Target, the bacterial protein RnfH: MISIIIAYSTPEKQVEIPLTVEESCTLVVAVKRSGILQQFPEINLSQAIVGIHNKRTALDAGLRDGDRIEIYRPLTMDPKQARLLRAKRGKIRRMVRGEAG

Starting design, a 77-residue minibinder: GGPENLPVELSEEDIKSILKGNIPNLVVERLVKIDGDNRELVFRDTNTGRTYSITIPKEISALELNIEIQMAWFRPQ

The site on RnfH has three parts: a strand surface that includes A7, Y8, S9, E70 and Y72, the loops around P11, N54 and R73 to M77, and a helix presenting Q81, L85, R86 and K88. The binder lays its second helix across the strands, while its first helix and N-terminal loop meet the target's loops and helix. All structures and binding effects described here are computed, and none has been measured.

## Design 1: P3D

P3D is predicted to be tolerated, with binding about equal to that of the starting design. The binder's proline rests against the target helix at A82, L85 and R86. Aspartate gives up L85 but forms a salt bridge with R86, so the charge pairing may offset the lost nonpolar contact. The starting design is retained.

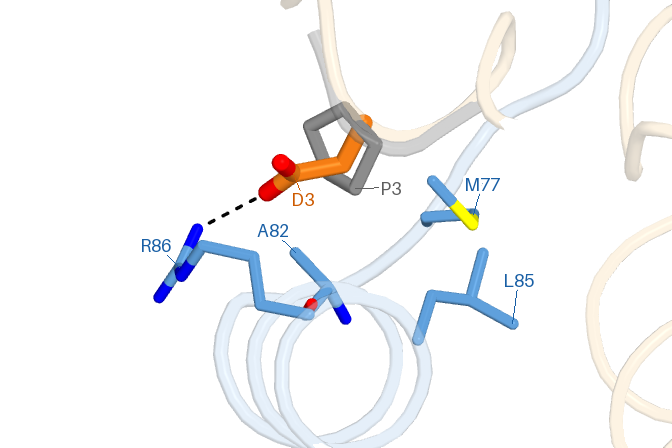
P3D beside target M77, A82, L85 and R86, with the old side chain in gray, the new one in orange and target residues in blue. Throughout, dashed lines are the polar contacts of just the one model drawn; the text goes by what most predictions agree on, which may be fewer bonds.

## Design 2: N22S+E64D

N22S+E64D leaves predicted affinity essentially unchanged. Binder N22 lies against target L75 and T76 and hydrogen-bonds to R73 and the T76 backbone; serine keeps only the bond to T76. The shorter acid at binder position 64 still pairs with target R56, while binder P76 loses contact with target R68. These losses appear affordable, but neither substitution is carried forward.

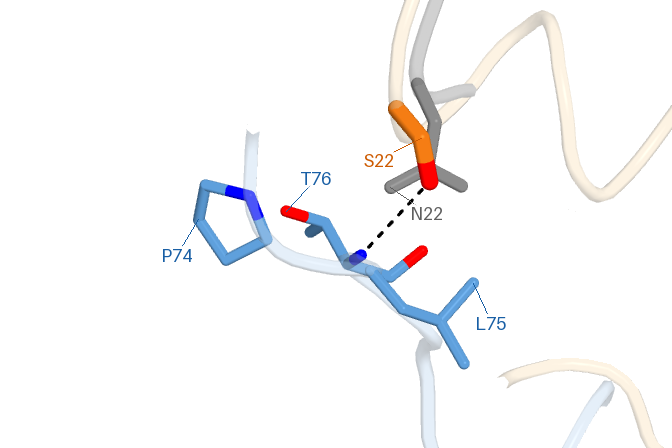
N22S with target P74, L75 and T76.

## Design 3: N22H+W73N

N22H+W73N is predicted to weaken binding greatly, and no reliable bound structure emerges. Histidine brings a ring to the target's R73 to T76 loop, while asparagine replaces the binder tryptophan that covers target S9 and T10. Either crowding or lost surface could be responsible.

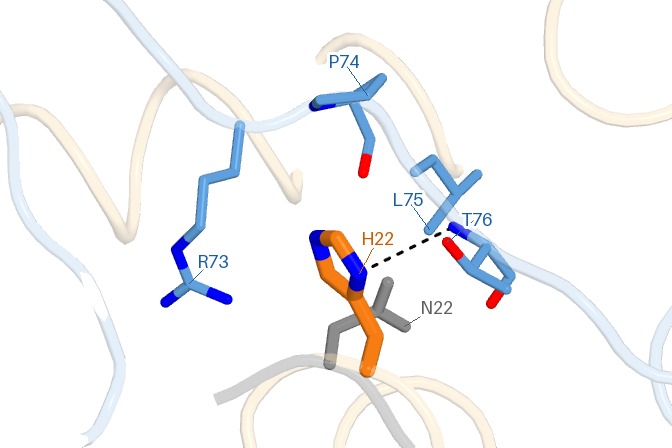
N22H with target R73, P74, L75 and T76.

## Design 4: N25Q+Q70L

Predicted affinity is far lower with N25Q+Q70L, whose placement on the target is uncertain. Binder N25 originally touches target P11. Binder Q70 lies along target Y72 and R73 and hydrogen-bonds to the R73 backbone, which a leucine side chain cannot do. That loss is a plausible cause, although this pair does not isolate it.

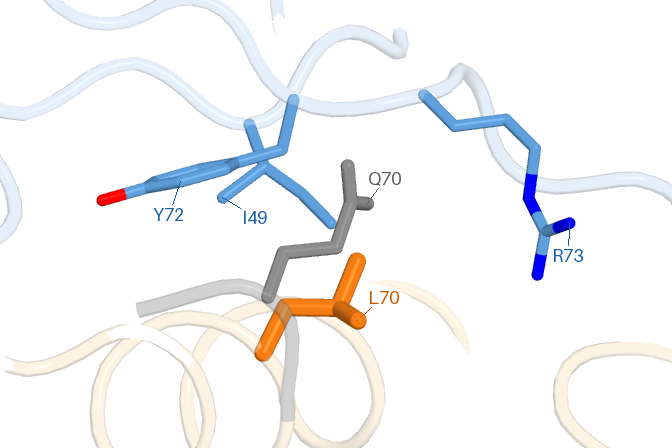
Q70L with target I49, Y72 and R73.

## Design 5: E59D+I67P

E59D+I67P is predicted to be severely damaging and yields no dependable model of the complex. Binder E59 has no persistent target contact, whereas binder I67 sits against target I49, R56 and Y72. Proline is the likelier culprit, since it shrinks that side chain and removes a backbone hydrogen-bond donor within the second helix.

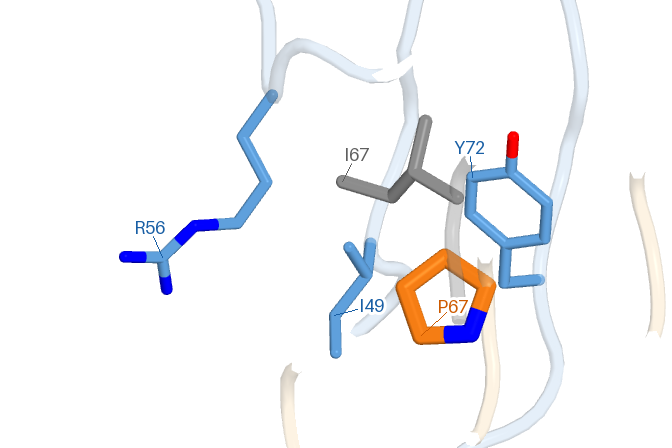
I67P with target I49, R56 and Y72.

## Design 6: E4M+N22Q

E4M+N22Q is predicted to destabilize the complex substantially. Methionine keeps the binder's contact with target L75 and adds M77, and glutamine keeps the interactions of binder N22 while adding a hydrogen bond to target T76. Elsewhere, binder D14 settles against target K88 and binder W73 leaves target T10. These mostly added contacts do not explain the decline.

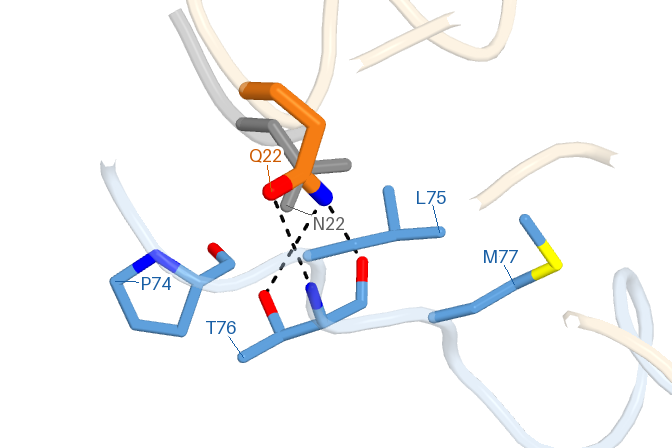
N22Q with target P74, L75, T76 and M77.

## Design 7: N47V+E59W

With N47V+E59W, predicted affinity is lower. Valine cannot make the hydrogen bond from binder N47 to the backbone of target P11, and tryptophan at 59 finds no lasting partner. Binder N22 gains a bond to the target P74 backbone, but the binder's N-terminal loop loses contacts with target L75, R86 and R89. The cost may therefore extend beyond the substituted positions.

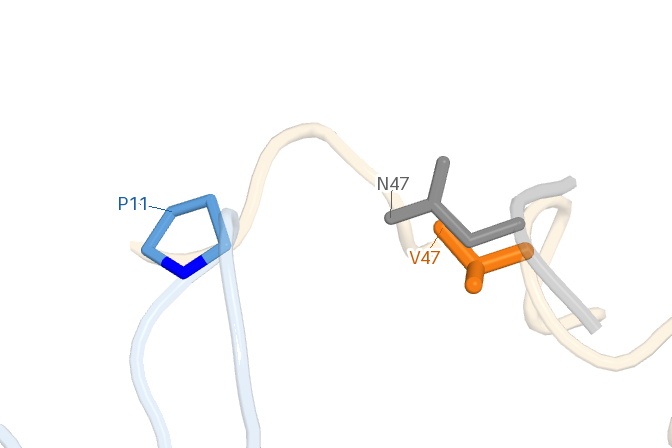
N47V with target P11.

## Design 8: L10A+N25D

L10A+N25D is predicted to weaken binding sharply, leaving the binder without a well-defined position. Binder L10 only grazes target L85, though it might support the binder's own fold. Aspartate at 25 introduces a negative charge by target P11, near the acidic E12. Lost support and repulsion are both possible, and the starting design remains the best so far.

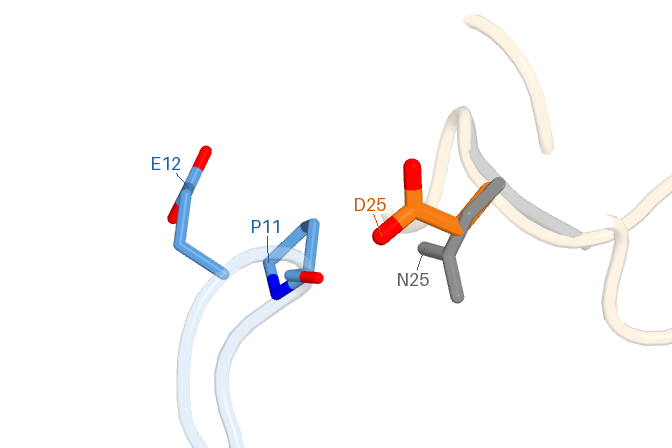
N25D with target P11 and E12, the variant laid onto the earlier design's pose.

## Design 9: S53V+F74V

S53V+F74V is predicted to strengthen binding. Binder F74 spreads over target A7, Y8, S9 and E70 to Y72; valine touches only E70 and Y72, while keeping the backbone hydrogen bond to target R68. Binder position 53 makes no sustained target contact before or after, but it lies in a strand, a setting that suits valine.

A steadier fold or relief of crowding could explain a gain from fewer contacts. Both substitutions are carried forward in what is now the best design so far.

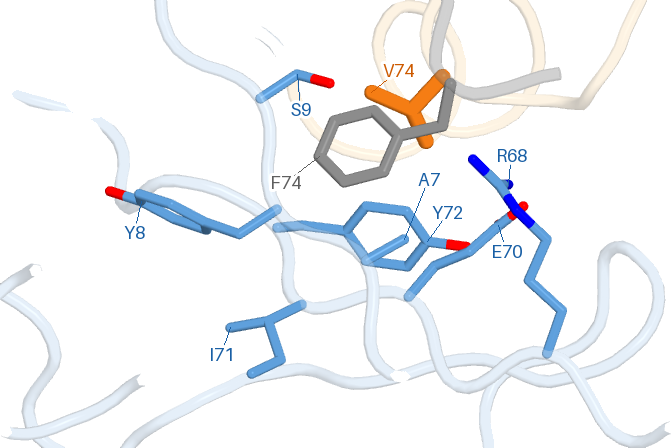
F74V with target A7, Y8, S9, R68, E70, I71 and Y72.

## Design 10: E59Q+R75M

E59Q+R75M is predicted to destabilize the complex relative to the best design so far. In that design, binder E59 brushes target I92, and binder R75 lightly touches target N54, R68 and E70. Glutamine loses its slight contact, while methionine settles on N54. Binder I67 gains contact with target Y72, but binder V74 loses its backbone bond to target R68. That bond, or the arginine's charge near target E70, may be what is missed.

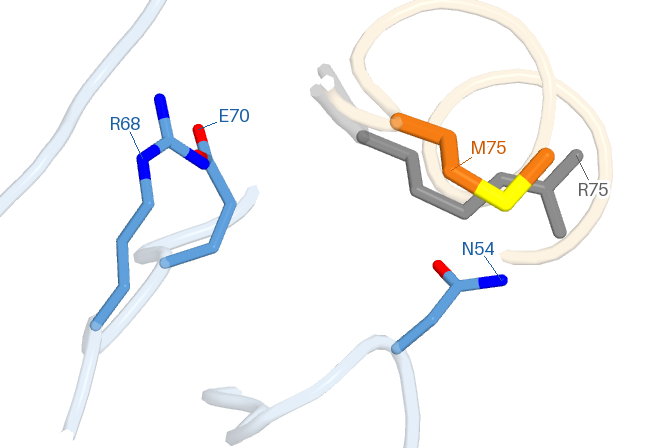
R75M with target N54, R68 and E70.

## Design 11: I18Y+I23E

I18Y+I23E is predicted to be highly damaging, and the complex cannot be modelled with confidence. The binder's isoleucines lie at the fringe of the interface, I18 near target L75 and Q81, and I23 near target P11 and R73. They may serve mainly to hold the binder together, a role that a bulky ring or a charge could disturb.

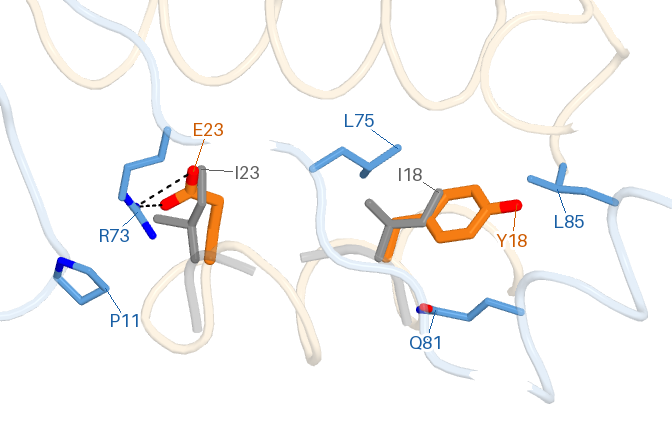
I18Y and I23E with target P11, R73, L75, Q81 and L85.

## Design 12: S17E+N66A

For S17E+N66A, predicted affinity falls a long way. Glutamate keeps the binder's backbone hydrogen bond to target Q81 but loses the one made by the serine side chain. Alanine gives up the bond from binder N66 to the target R73 backbone and scarcely reaches target L75. Binder N22 gains a bond to target T76, which apparently cannot make up for the changes.

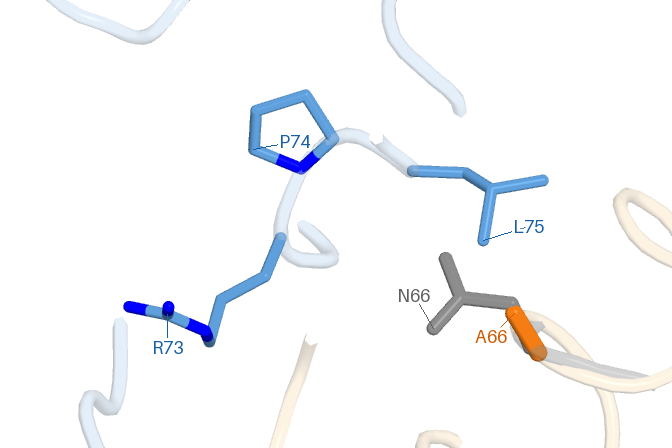
N66A with target R73, P74 and L75.

## Design 13: N22F+P24M

N22F+P24M is predicted to weaken binding severely, with no trustworthy bound arrangement. Phenylalanine puts a large ring where binder N22 hydrogen-bonds to the target loop, and methionine replaces the rigid binder proline resting on target P11. Every design with a larger residue at 22 has fared poorly, which suggests limited room, although each carries a second substitution.

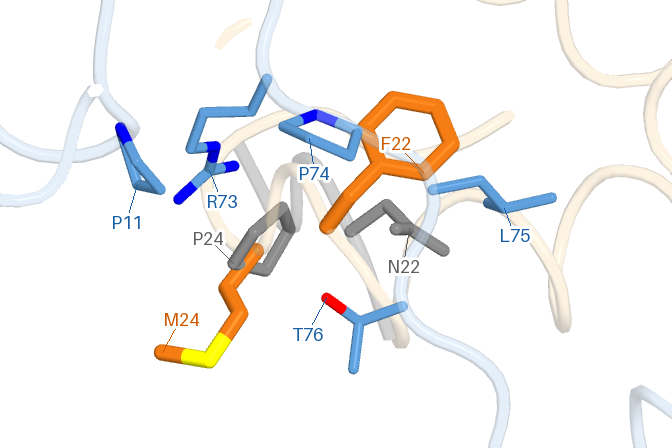
N22F and P24M with target P11, R73, P74, L75 and T76.

## Design 14: G36K+M71P

G36K+M71P is predicted to destabilize the complex greatly, and its geometry is unresolved. Binder G36 sits in a loop without regular target contact, while binder M71 lies against target N54 and Y72. As in design 5, proline probably distorts the second helix, though losing a flexible glycine could also matter.

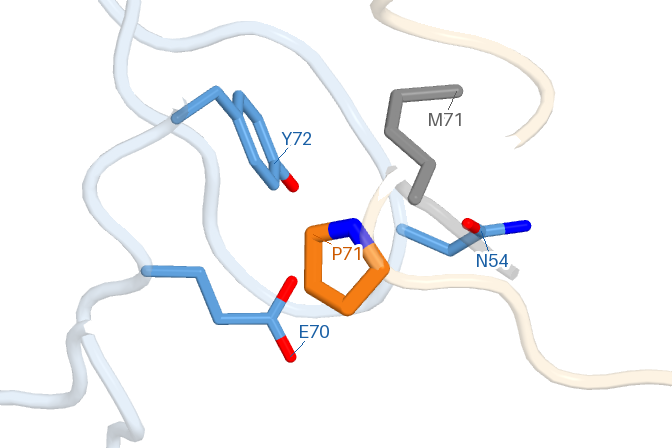
M71P with target N54, E70 and Y72, the variant laid onto the earlier design's pose.

## Design 15: S17G+N25Q

S17G+N25Q is predicted to be advantageous. Glycine abandons the hydrogen bonds from binder S17 to target Q81. The longer glutamine stays against target P11 and also hydrogen-bonds to its backbone, apparently taking over from binder N47, which loses that bond. Binder N22 and L63 lose contact with target L75.

The pair is kept in the new best design so far, though neither substitution can claim the gain alone. In hindsight, suspicion shifts toward Q70L in design 4, and toward N66A or the glutamate itself in design 12.

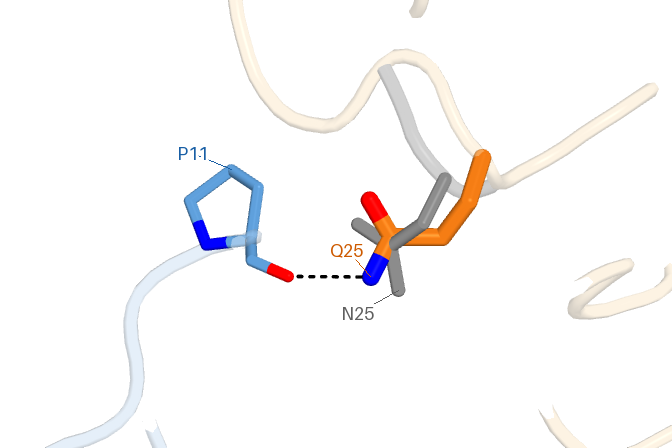
N25Q with target P11.

## Design 16: P3A+I23V

Predicted affinity is much lower with P3A+I23V, and no convincing docked structure is obtained. Alanine replaces the binder proline lying on target L85 and R86, without the charge that aspartate offers in design 1. Valine trims binder I23, which only skims target P11 and R73. These modest contacts do not readily explain so large an effect.

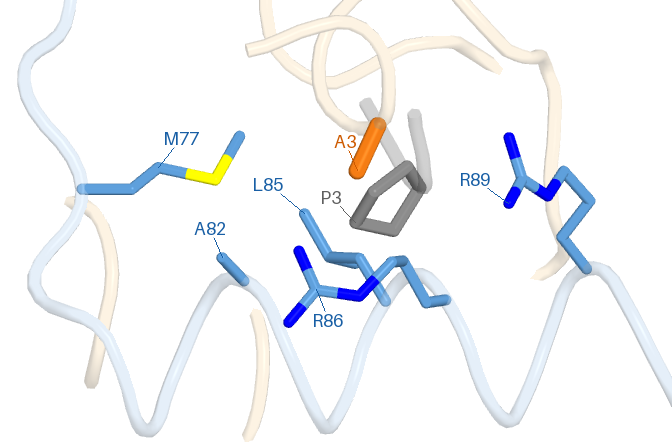
P3A with target M77, A82, L85, R86 and R89.

## Design 17: V74M

V74M is predicted to strengthen binding, and it is carried forward. Methionine keeps the valine's contacts with target E70 and Y72 and the backbone bond to target R68, and it regains target A7, Y8 and S9. As the only substitution, it accounts for the gain. Its long, flexible side chain probably covers this strand surface more fully than valine can; it is never compared with phenylalanine in the same background.

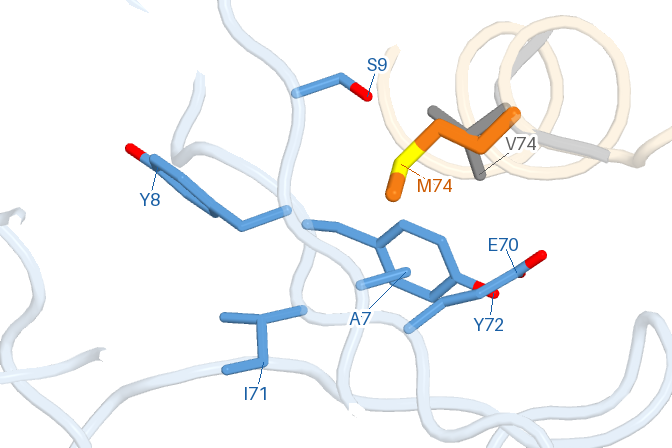
V74M with target A7, Y8, S9, E70, I71 and Y72.

## The resulting binder

The best design overall carries S17G+N25Q+S53V+F74M. Its predicted affinity is far higher than that of the starting design, and its interface is modelled with confidence.

Final sequence: GGPENLPVELSEEDIKGILKGNIPQLVVERLVKIDGDNRELVFRDTNTGRTYVITIPKEISALELNIEIQMAWMRPQ

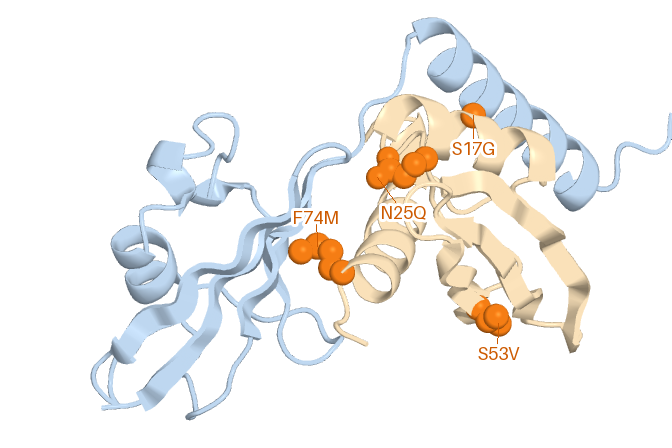
The whole final complex, with the target in pale blue, the binder in pale orange and side chains that differ from the start as orange spheres.

## What RnfH wants from a binder

The predictions favor an unbroken second helix that lays nonpolar side chains on the target's strands. The clearest preference is for methionine over valine at binder position 74, reaching target A7 to S9 as well as E70 and Y72. Binder I67, M71 and W73 extend this surface, and an acid at 64 pairs with target R56.

Along the target's loops, the favored designs use amides that can bond to exposed backbone: binder N66 and Q70 at target R73, binder N22 at target T76, and binder Q25 at target P11. Serine also appears acceptable at binder position 22. Against the target helix, they keep binder P3, for which aspartate is tolerated, together with binder L6, V8 and the salt bridge from binder D14 to target K88. They also carry glycine at 17 and valine at 53, whose separate contributions are unknown.

The predictions argue against proline in the second helix, larger residues at 22, aspartate at 25, loss of the amides at 66 and 70, and changes to the binder's nonpolar L10, I18 and I23. These cautions come from paired substitutions, so each remains an inference.